Mutations in an antibody Fv directed at an anti-sigma factor antagonist

The starting design was an antibody Fv modelled against an anti-sigma factor antagonist from Alphaproteobacteria, possibly a single domain of that protein. All structures and binding outcomes were computed, and none was tested experimentally.

Target sequence: MGIQAVQHAVSERQGVTIVALQGDIDLECSIEARRLLLGAVEGSDRIVVDLSGVTLLDSSGVASLLEAFQAARRDGKPFVLAAVGDQAYRVLRLARLDSVFDMAGTVEAGIRQARQA

Starting design: VH: QVQLQQSGGGSVKPGGSLKLSCSASGFTVSDYSMSWVRQTPEKRLEWVASMNVYSYIEYPDTVKGRFTISRDTVKNIVYLQMSSLRSEDTAMYYCVRSNASLGYWGQGTTVTVSS VL: DVLLTQTPLSLPVSLGEQASISCRSSQSLLVLGAINLLEWYLQKPGQSPKLLIYKGTTNQSGVPDRFSGSGSGTDFTLKISRVEAEDLGIYYCFQAFSPPKTFGGGTKLEIK

Folding the sequences together gives this model.
Amino acid sequence: MGIQAVQHAVSERQGVTIVALQGDIDLECSIEARRLLLGAVEGSDRIVVDLSGVTLLDSSGVASLLEAFQAARRDGKPFVLAAVGDQAYRVLRLARLDSVFDMAGTVEAGIRQARQA
Amino acid sequence: QVQLQQSGGGSVKPGGSLKLSCSASGFTVSDYSMSWVRQTPEKRLEWVASMNVYSYIEYPDTVKGRFTISRDTVKNIVYLQMSSLRSEDTAMYYCVRSNASLGYWGQGTTVTVSS
Amino acid sequence: DVLLTQTPLSLPVSLGEQASISCRSSQSLLVLGAINLLEWYLQKPGQSPKLLIYKGTTNQSGVPDRFSGSGSGTDFTLKISRVEAEDLGIYYCFQAFSPPKTFGGGTKLEIK
Repeated sequence: MGIQAVQHAVSERQGVTIVALQGDIDLECSIEARRLLLGAVEGSDRIVVDLSGVTLLDSSGVASLLEAFQAARRDGKPFVLAAVGDQAYRVLRLARLDSVFDMAGTVEAGIRQARQA
Repeated sequence: QVQLQQSGGGSVKPGGSLKLSCSASGFTVSDYSMSWVRQTPEKRLEWVASMNVYSYIEYPDTVKGRFTISRDTVKNIVYLQMSSLRSEDTAMYYCVRSNASLGYWGQGTTVTVSS
Repeated sequence: DVLLTQTPLSLPVSLGEQASISCRSSQSLLVLGAINLLEWYLQKPGQSPKLLIYKGTTNQSGVPDRFSGSGSGTDFTLKISRVEAEDLGIYYCFQAFSPPKTFGGGTKLEIK
């Protein structure tokens, strides 16, 4: 089993770092997704994770998001999940994480939330 | 600037209906979770409705079937339609912009249900 | 339903003293062994409630460091290290772990 790269894009708007993830965030990609997300949290003051391109989120992908969230919370940094698709939302809801994460329907709303916090 | 302006409260007899309105400015209501929380005369707080950014709606059993949360994204208003009202529904009703937490609360609207 | 029991119901203190408020949950609020879905709110006289602390221990932006949350699972505490006059009001704990979402019964903080 090898570590696979995560399709992603990182950008910055209005002081908010936007991490866009693409495709399946599963066991094979989750180690790299974790590293990407933690790096973004460390290097940024405000974080939005754009999940619009995520087609599959499993428990390892959830663990990566949760660990990044905890890192952001320790440093008082806003961390918002934006544009979560149907499959990923169901996974988050079943794990009670829809009450843990700040969520936004769009990246634009996520940026507004992150700036306001 | 975020503001929640509430209206539509008042007095009604048991079995009656009221529709509460919550007009939002400074944000789009569909971009956030929206909730209704009431405070009884005894100062007890009770969650009574929520609608999240994916239009998932929840109610406690105490109001399920009698209360309906909805929104108008053109007017940027959240509603609480209340029917079959009982004396125990007497409370101050708050509209709340929520996400993971109940972050922004409106000023409250009083509903009184009495004979 | 998750029952949140707050103690005491009324807490008279002198200005500058520490206050401690307990919230006990009928079931654990700990998600995935890591995050407690417990929040603290303050309602000052004549005002709407305001969020003070979320996820058990994290201060909301703009909340002074004299407020701190602690505890995990079923037992939670809000401490105010040095009570000021603006801290008067009713404190509520709240859980969103299990529907229906529920509040504690409240603790009134008042000056002796």

Binder residues carry H: (heavy chain) or L: (light chain), and target residues have no prefix. Numbering is sequential along each chain.

On the heavy chain, H:D31 and H:Y32 met the target helix bearing A109, R112 and Q113. CDR-H2 spanned V84, Y89, R93 and the loop from M103 to G105, while CDR-H3 contacted D102, M103 and Q113. The light chain covered helical residues L66, F69, Q70 and R73 and the loop from R96 to V100. Each candidate was built on the best design up to that point, called the working design.

(1) Carrying H:D31H+L:K55Y+L:T57L, the binder was predicted to interact with the target far more weakly than the starting design. Histidine gave up the H:D31 salt bridge to R112, although its backbone hydrogen-bonded to Q113. L:Y55 still lay against F69 and V100 but lost the lysine's contact with R73 and its hydrogen bond to the V100 backbone. L:L57 made no lasting contact. The lost polar pairings probably outweighed new contacts between L:Y54 and R73, but no single mutation could be blamed.

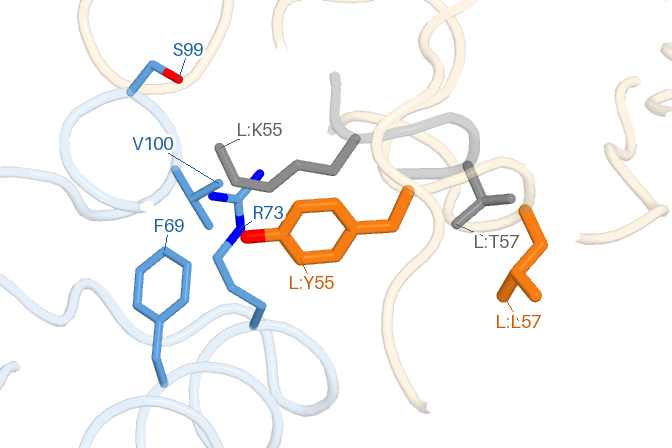
L:K55Y+L:T57L near F69, R73 and V100, with old side chains in gray, new ones in orange and target residues in blue. The close-ups each come from a single predicted structure, whose polar contacts are dashed; the text follows the consensus of the predictions, so the two can differ.

(2) Upon H:Y32F, the complex was predicted to form less readily. Phenylalanine rested on Q113 just as tyrosine had, so the contacts did not explain the decline. Since only the hydroxyl was removed, this polar surface may prefer a ring that can hydrogen-bond.

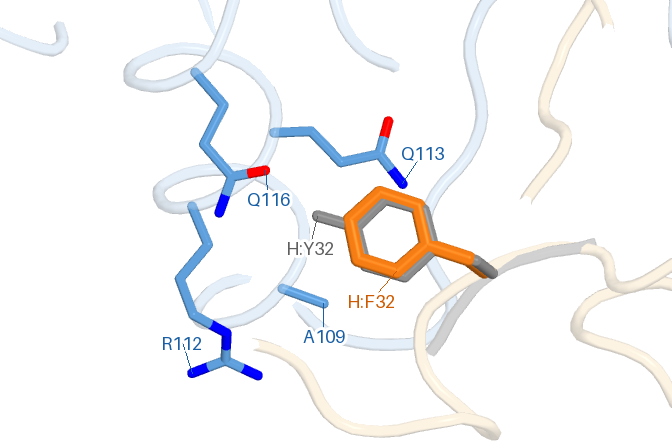
H:Y32F beside R112, Q113 and Q116.

(3) In simulations, the H:Y32T+L:T58E variant bound far less favorably than the working design. The short threonine scarcely reached Q113. L:E58 turned a hydrogen bond with R73 into a salt bridge, but L:I35 and L:K55 lost contacts with V100, and L:L37 left S99. The added charge pair evidently did not offset these losses.

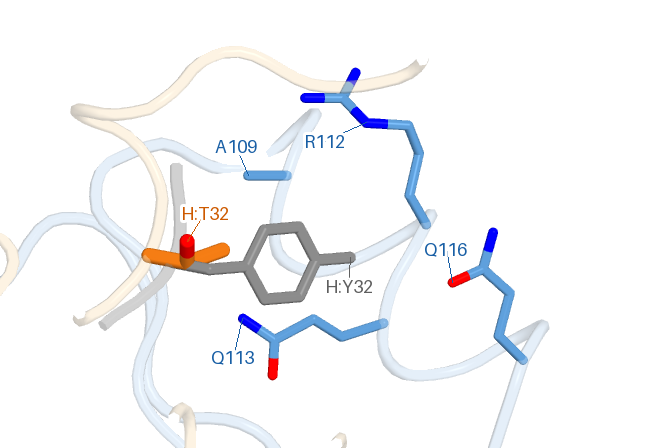
H:Y32T beside R112, Q113 and Q116.

(4) With H:Y32S alone, the predicted interaction was far weaker. Serine made no stable target contact, H:N99 lost its hydrogen bonds to Q113 and the M103 backbone, and L:I35 slipped off V100. A hydroxyl without the ring was therefore insufficient. Together, the H:Y32 variants suggested that both mattered, with the ring perhaps also supporting CDR-H3.

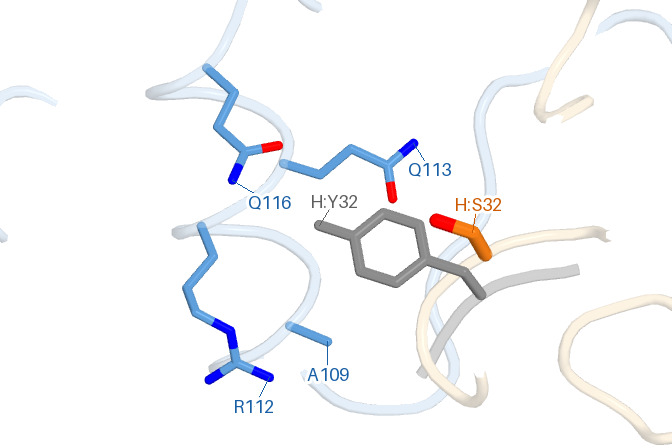
H:Y32S beside R112, Q113 and Q116.

(5) After L:L32Q, the modelled complex formed more readily, and this candidate became the working design. Glutamine kept the leucine's packing against L66 and L97, and the only added contact was a distant one between H:Y54 and G105. The contacts thus offered little explanation, although a polar tip on a chain long enough to pack may suit this site.

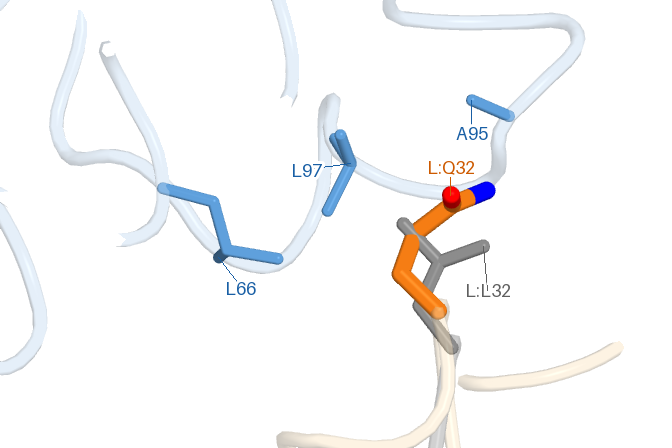
L:L32Q among L66, A95 and L97.

(6) The H:D31Y+L:Q32W+L:T58R variant was computed to bind far less favorably. It could not be placed reliably on the target, so its contacts were unknown. The mutations removed the acid paired with R112, put a large ring where glutamine had met L66 and L97, and set a positive charge at the position facing R73. Any of these could have contributed.

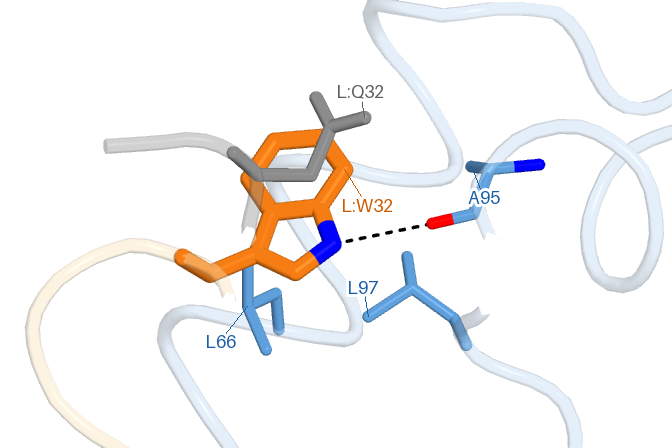
L:Q32W with L66, A95 and L97.

(7) Carrying H:E58D, the binder roughly matched the working design in predicted binding and was not retained. The glutamate had only grazed R93 in that design, and the shorter aspartate had no persistent contact. H:Y56 also lost its hold on R93, which suggested that this arginine contributed little.

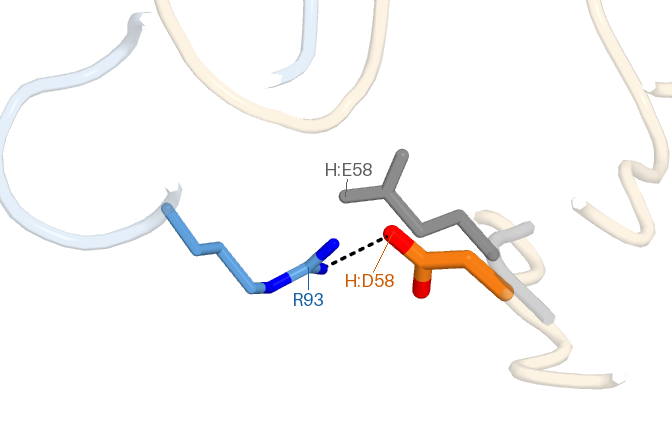
H:E58D near R93.

(8) Upon L:T58D+L:F97Y, the complex was predicted to form more readily, and both mutations were carried forward. L:D58 lay against R73 and formed a salt bridge where threonine had offered a hydrogen bond. L:Y97 preserved the phenylalanine's packing and backbone hydrogen bond with R96. The charge pair was a plausible source of the gain, but neither mutation was tested alone.

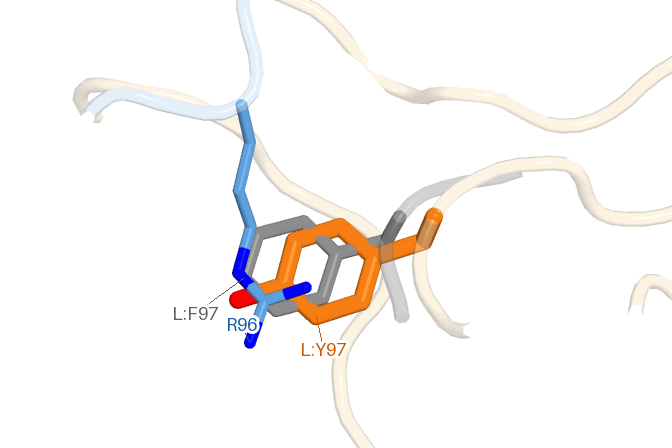
L:F97Y next to R96.

(9) In simulations, H:D31L+H:Y54V bound far less favorably than the working design and yielded no dependable pose. Leucine could not reproduce the H:D31 salt bridge to R112. H:Y54 had packed against V84, Y89, M103 and G105 and hydrogen-bonded to the backbones of V84 and A104, a role for which valine lacked both reach and a polar group. The two effects could not be separated.

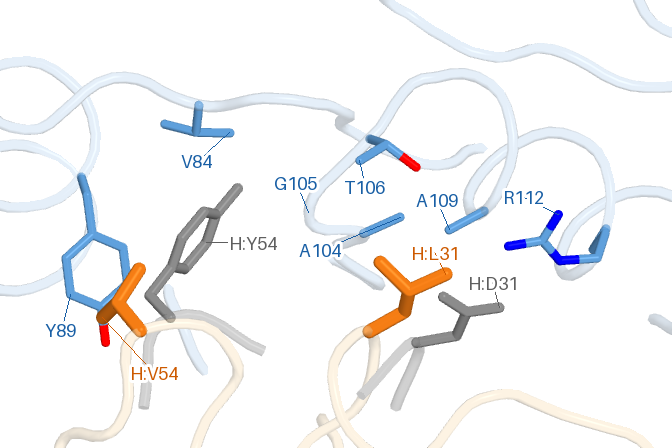
H:D31L+H:Y54V laid onto the earlier design's pose, near V84, Y89, A104, A109 and R112.

(10) With H:Y54I+H:E58W, the expected interaction was weaker. Isoleucine kept only the contact with Y89 and lost the tyrosine's hydrogen bonds. Tryptophan merely brushed Y89 and R93, whereas glutamate had formed a salt bridge to R93 in the working design. H:Y56 gained packing on Y89 but lost its hydrogen bond to R93, and H:R97 lost one to Q116. Removing H:Y54 seemed the likelier cause, given its extensive contacts.

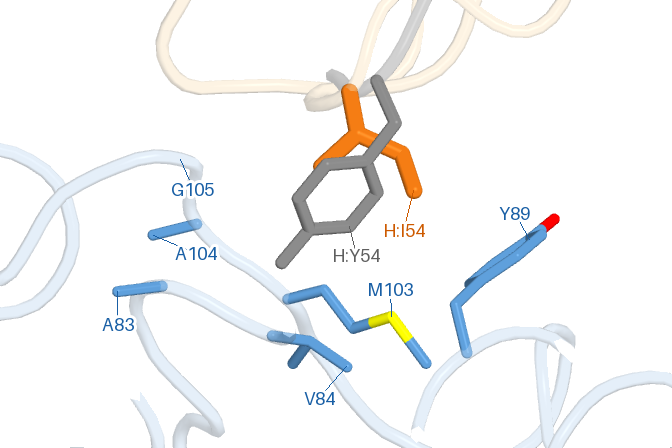
H:Y54I among V84, Y89, M103, A104 and G105.

(11) After H:Y56T+H:E58D, the modelled complex formed about as readily, and the working design was unchanged. Threonine gave up the tyrosine's packing and hydrogen bond with R93, while aspartate maintained the salt bridge. The region around R93 again appeared tolerant.

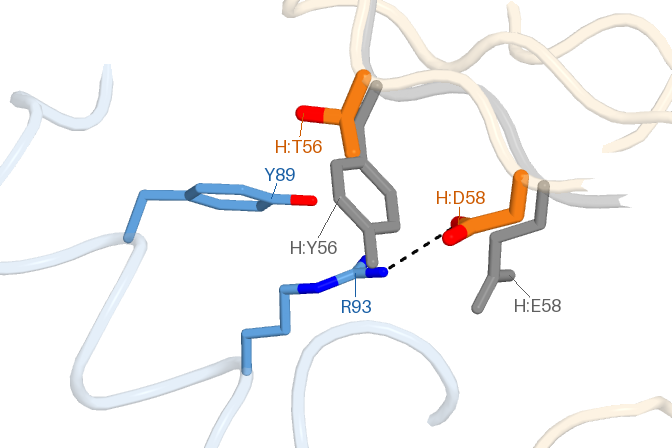
H:Y56T+H:E58D near Y89 and R93.

(12) The H:A100P+L:I35L+L:Y97T variant was computed to bind less favorably. Proline, which has no backbone NH, lost the hydrogen bond to D102 and touched S99 instead. L:L35 kept Q70 and V100 but left F69. L:T97 hardly met R96, although the L:L30 backbone gained a hydrogen bond to it. H:N99 also lost its packing on D102. Each mutated position had surrendered a contact, so the cost may have been shared.

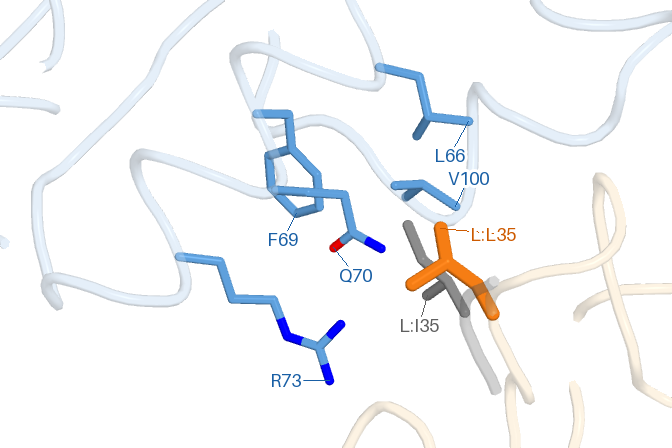
L:I35L near F69, Q70 and V100.

(13) Carrying H:N52G+L:Q32D+L:D58N, the binder had a weaker predicted interaction than the working design. Glycine removed the hydrogen bond to Y89. The shorter, charged L:D32 kept L66 but lost L97 and a hydrogen bond that glutamine had made to the A95 backbone in the working design. L:N58 reduced the R73 salt bridge to a neutral hydrogen bond. All were plausible contributors.

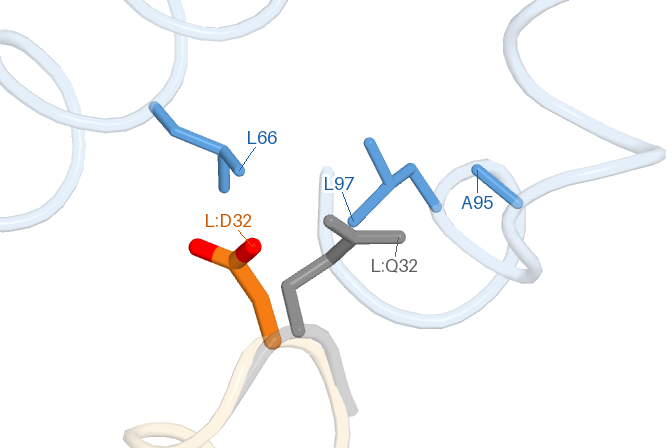
L:Q32D among L66, A95 and L97.

(14) Upon H:T28Y+H:N52D+H:A100S, the complex was predicted to form more readily, and this candidate became the working design. H:Y28 packed against R112 from a position that had lacked a stable contact, and H:D52 preserved the hydrogen bond to Y89. H:S100 kept the backbone hydrogen bond to D102 and added one through its hydroxyl. These additions apparently outweighed the loss of the H:E58 salt bridge to R93 and the H:N99 hydrogen bond to M103, though no mutation was isolated.

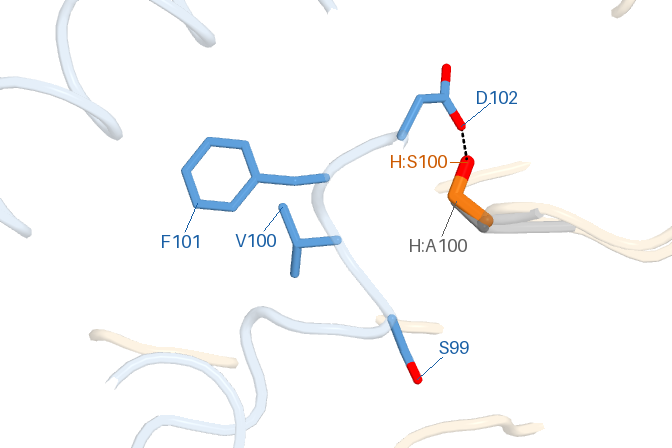
H:A100S beside the loop from S99 to D102.

(15) In simulations, the L:A34Y variant bound about as favorably as the working design and was not adopted. Tyrosine packed against Q70, which alanine had only skimmed, but L:V31 lost contact with R96 and L:Q32 with L97. The gain and losses may have cancelled.

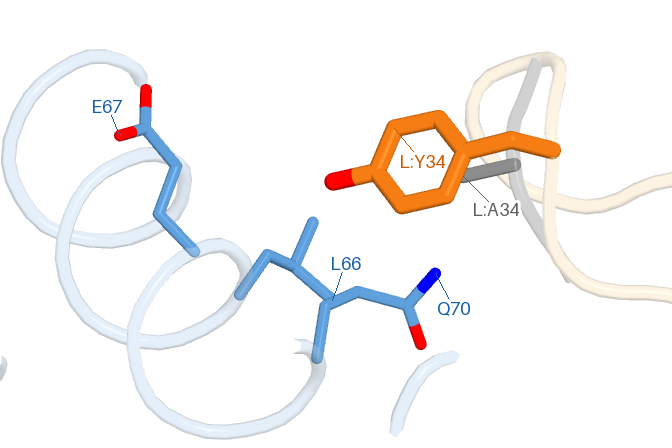
L:A34Y near L66, E67 and Q70.

The best design overall was candidate 14, which carried H:T28Y+H:N52D+H:A100S+L:L32Q+L:T58D+L:F97Y. Its predicted binding was far better than that of the starting design, and its interface was modelled with confidence.

Final design: VH: QVQLQQSGGGSVKPGGSLKLSCSASGFYVSDYSMSWVRQTPEKRLEWVASMDVYSYIEYPDTVKGRFTISRDTVKNIVYLQMSSLRSEDTAMYYCVRSNSSLGYWGQGTTVTVSS VL: DVLLTQTPLSLPVSLGEQASISCRSSQSLLVQGAINLLEWYLQKPGQSPKLLIYKGTDNQSGVPDRFSGSGSGTDFTLKISRVEAEDLGIYYCFQAYSPPKTFGGGTKLEIK

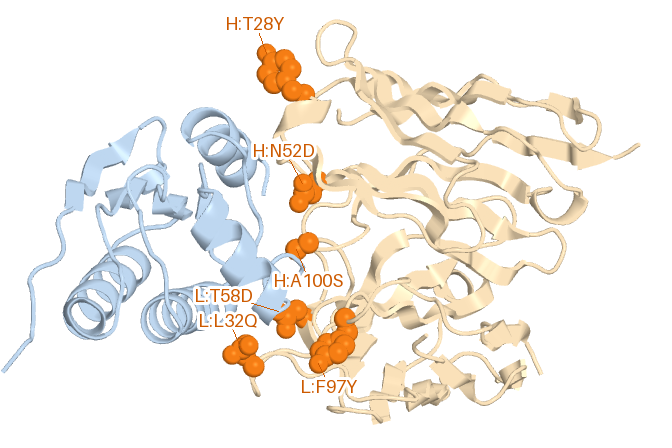
The whole final complex, with the target in pale blue, the binder in pale orange and the side chains that differ from the start as orange spheres.

On the heavy chain, the predictions favored tyrosine at H:32, against Q113 and Q116, and at H:54, between V84 and A104. The best design also met R112 with an acid at H:31 and a ring at H:28, Y89 with a hydrogen-bonding group at H:52, and D102 with serine at H:100. On the light chain, the predictions favored glutamine at L:32 against L66 and L97, aspartate at L:58 for R73 and an aromatic ring at L:97 for R96, with L:I35 and L:K55 kept against F69 and V100. H:56 and H:58 tolerated smaller side chains near R93.

The clearest change to avoid was loss of the ring or hydroxyl of H:Y32. Aliphatic residues at H:54, removal of the H:31 acid, proline at H:100, tryptophan or aspartate at L:32, tyrosine at L:55 and arginine at L:58 also accompanied poorer predictions, although each was tested only alongside other mutations.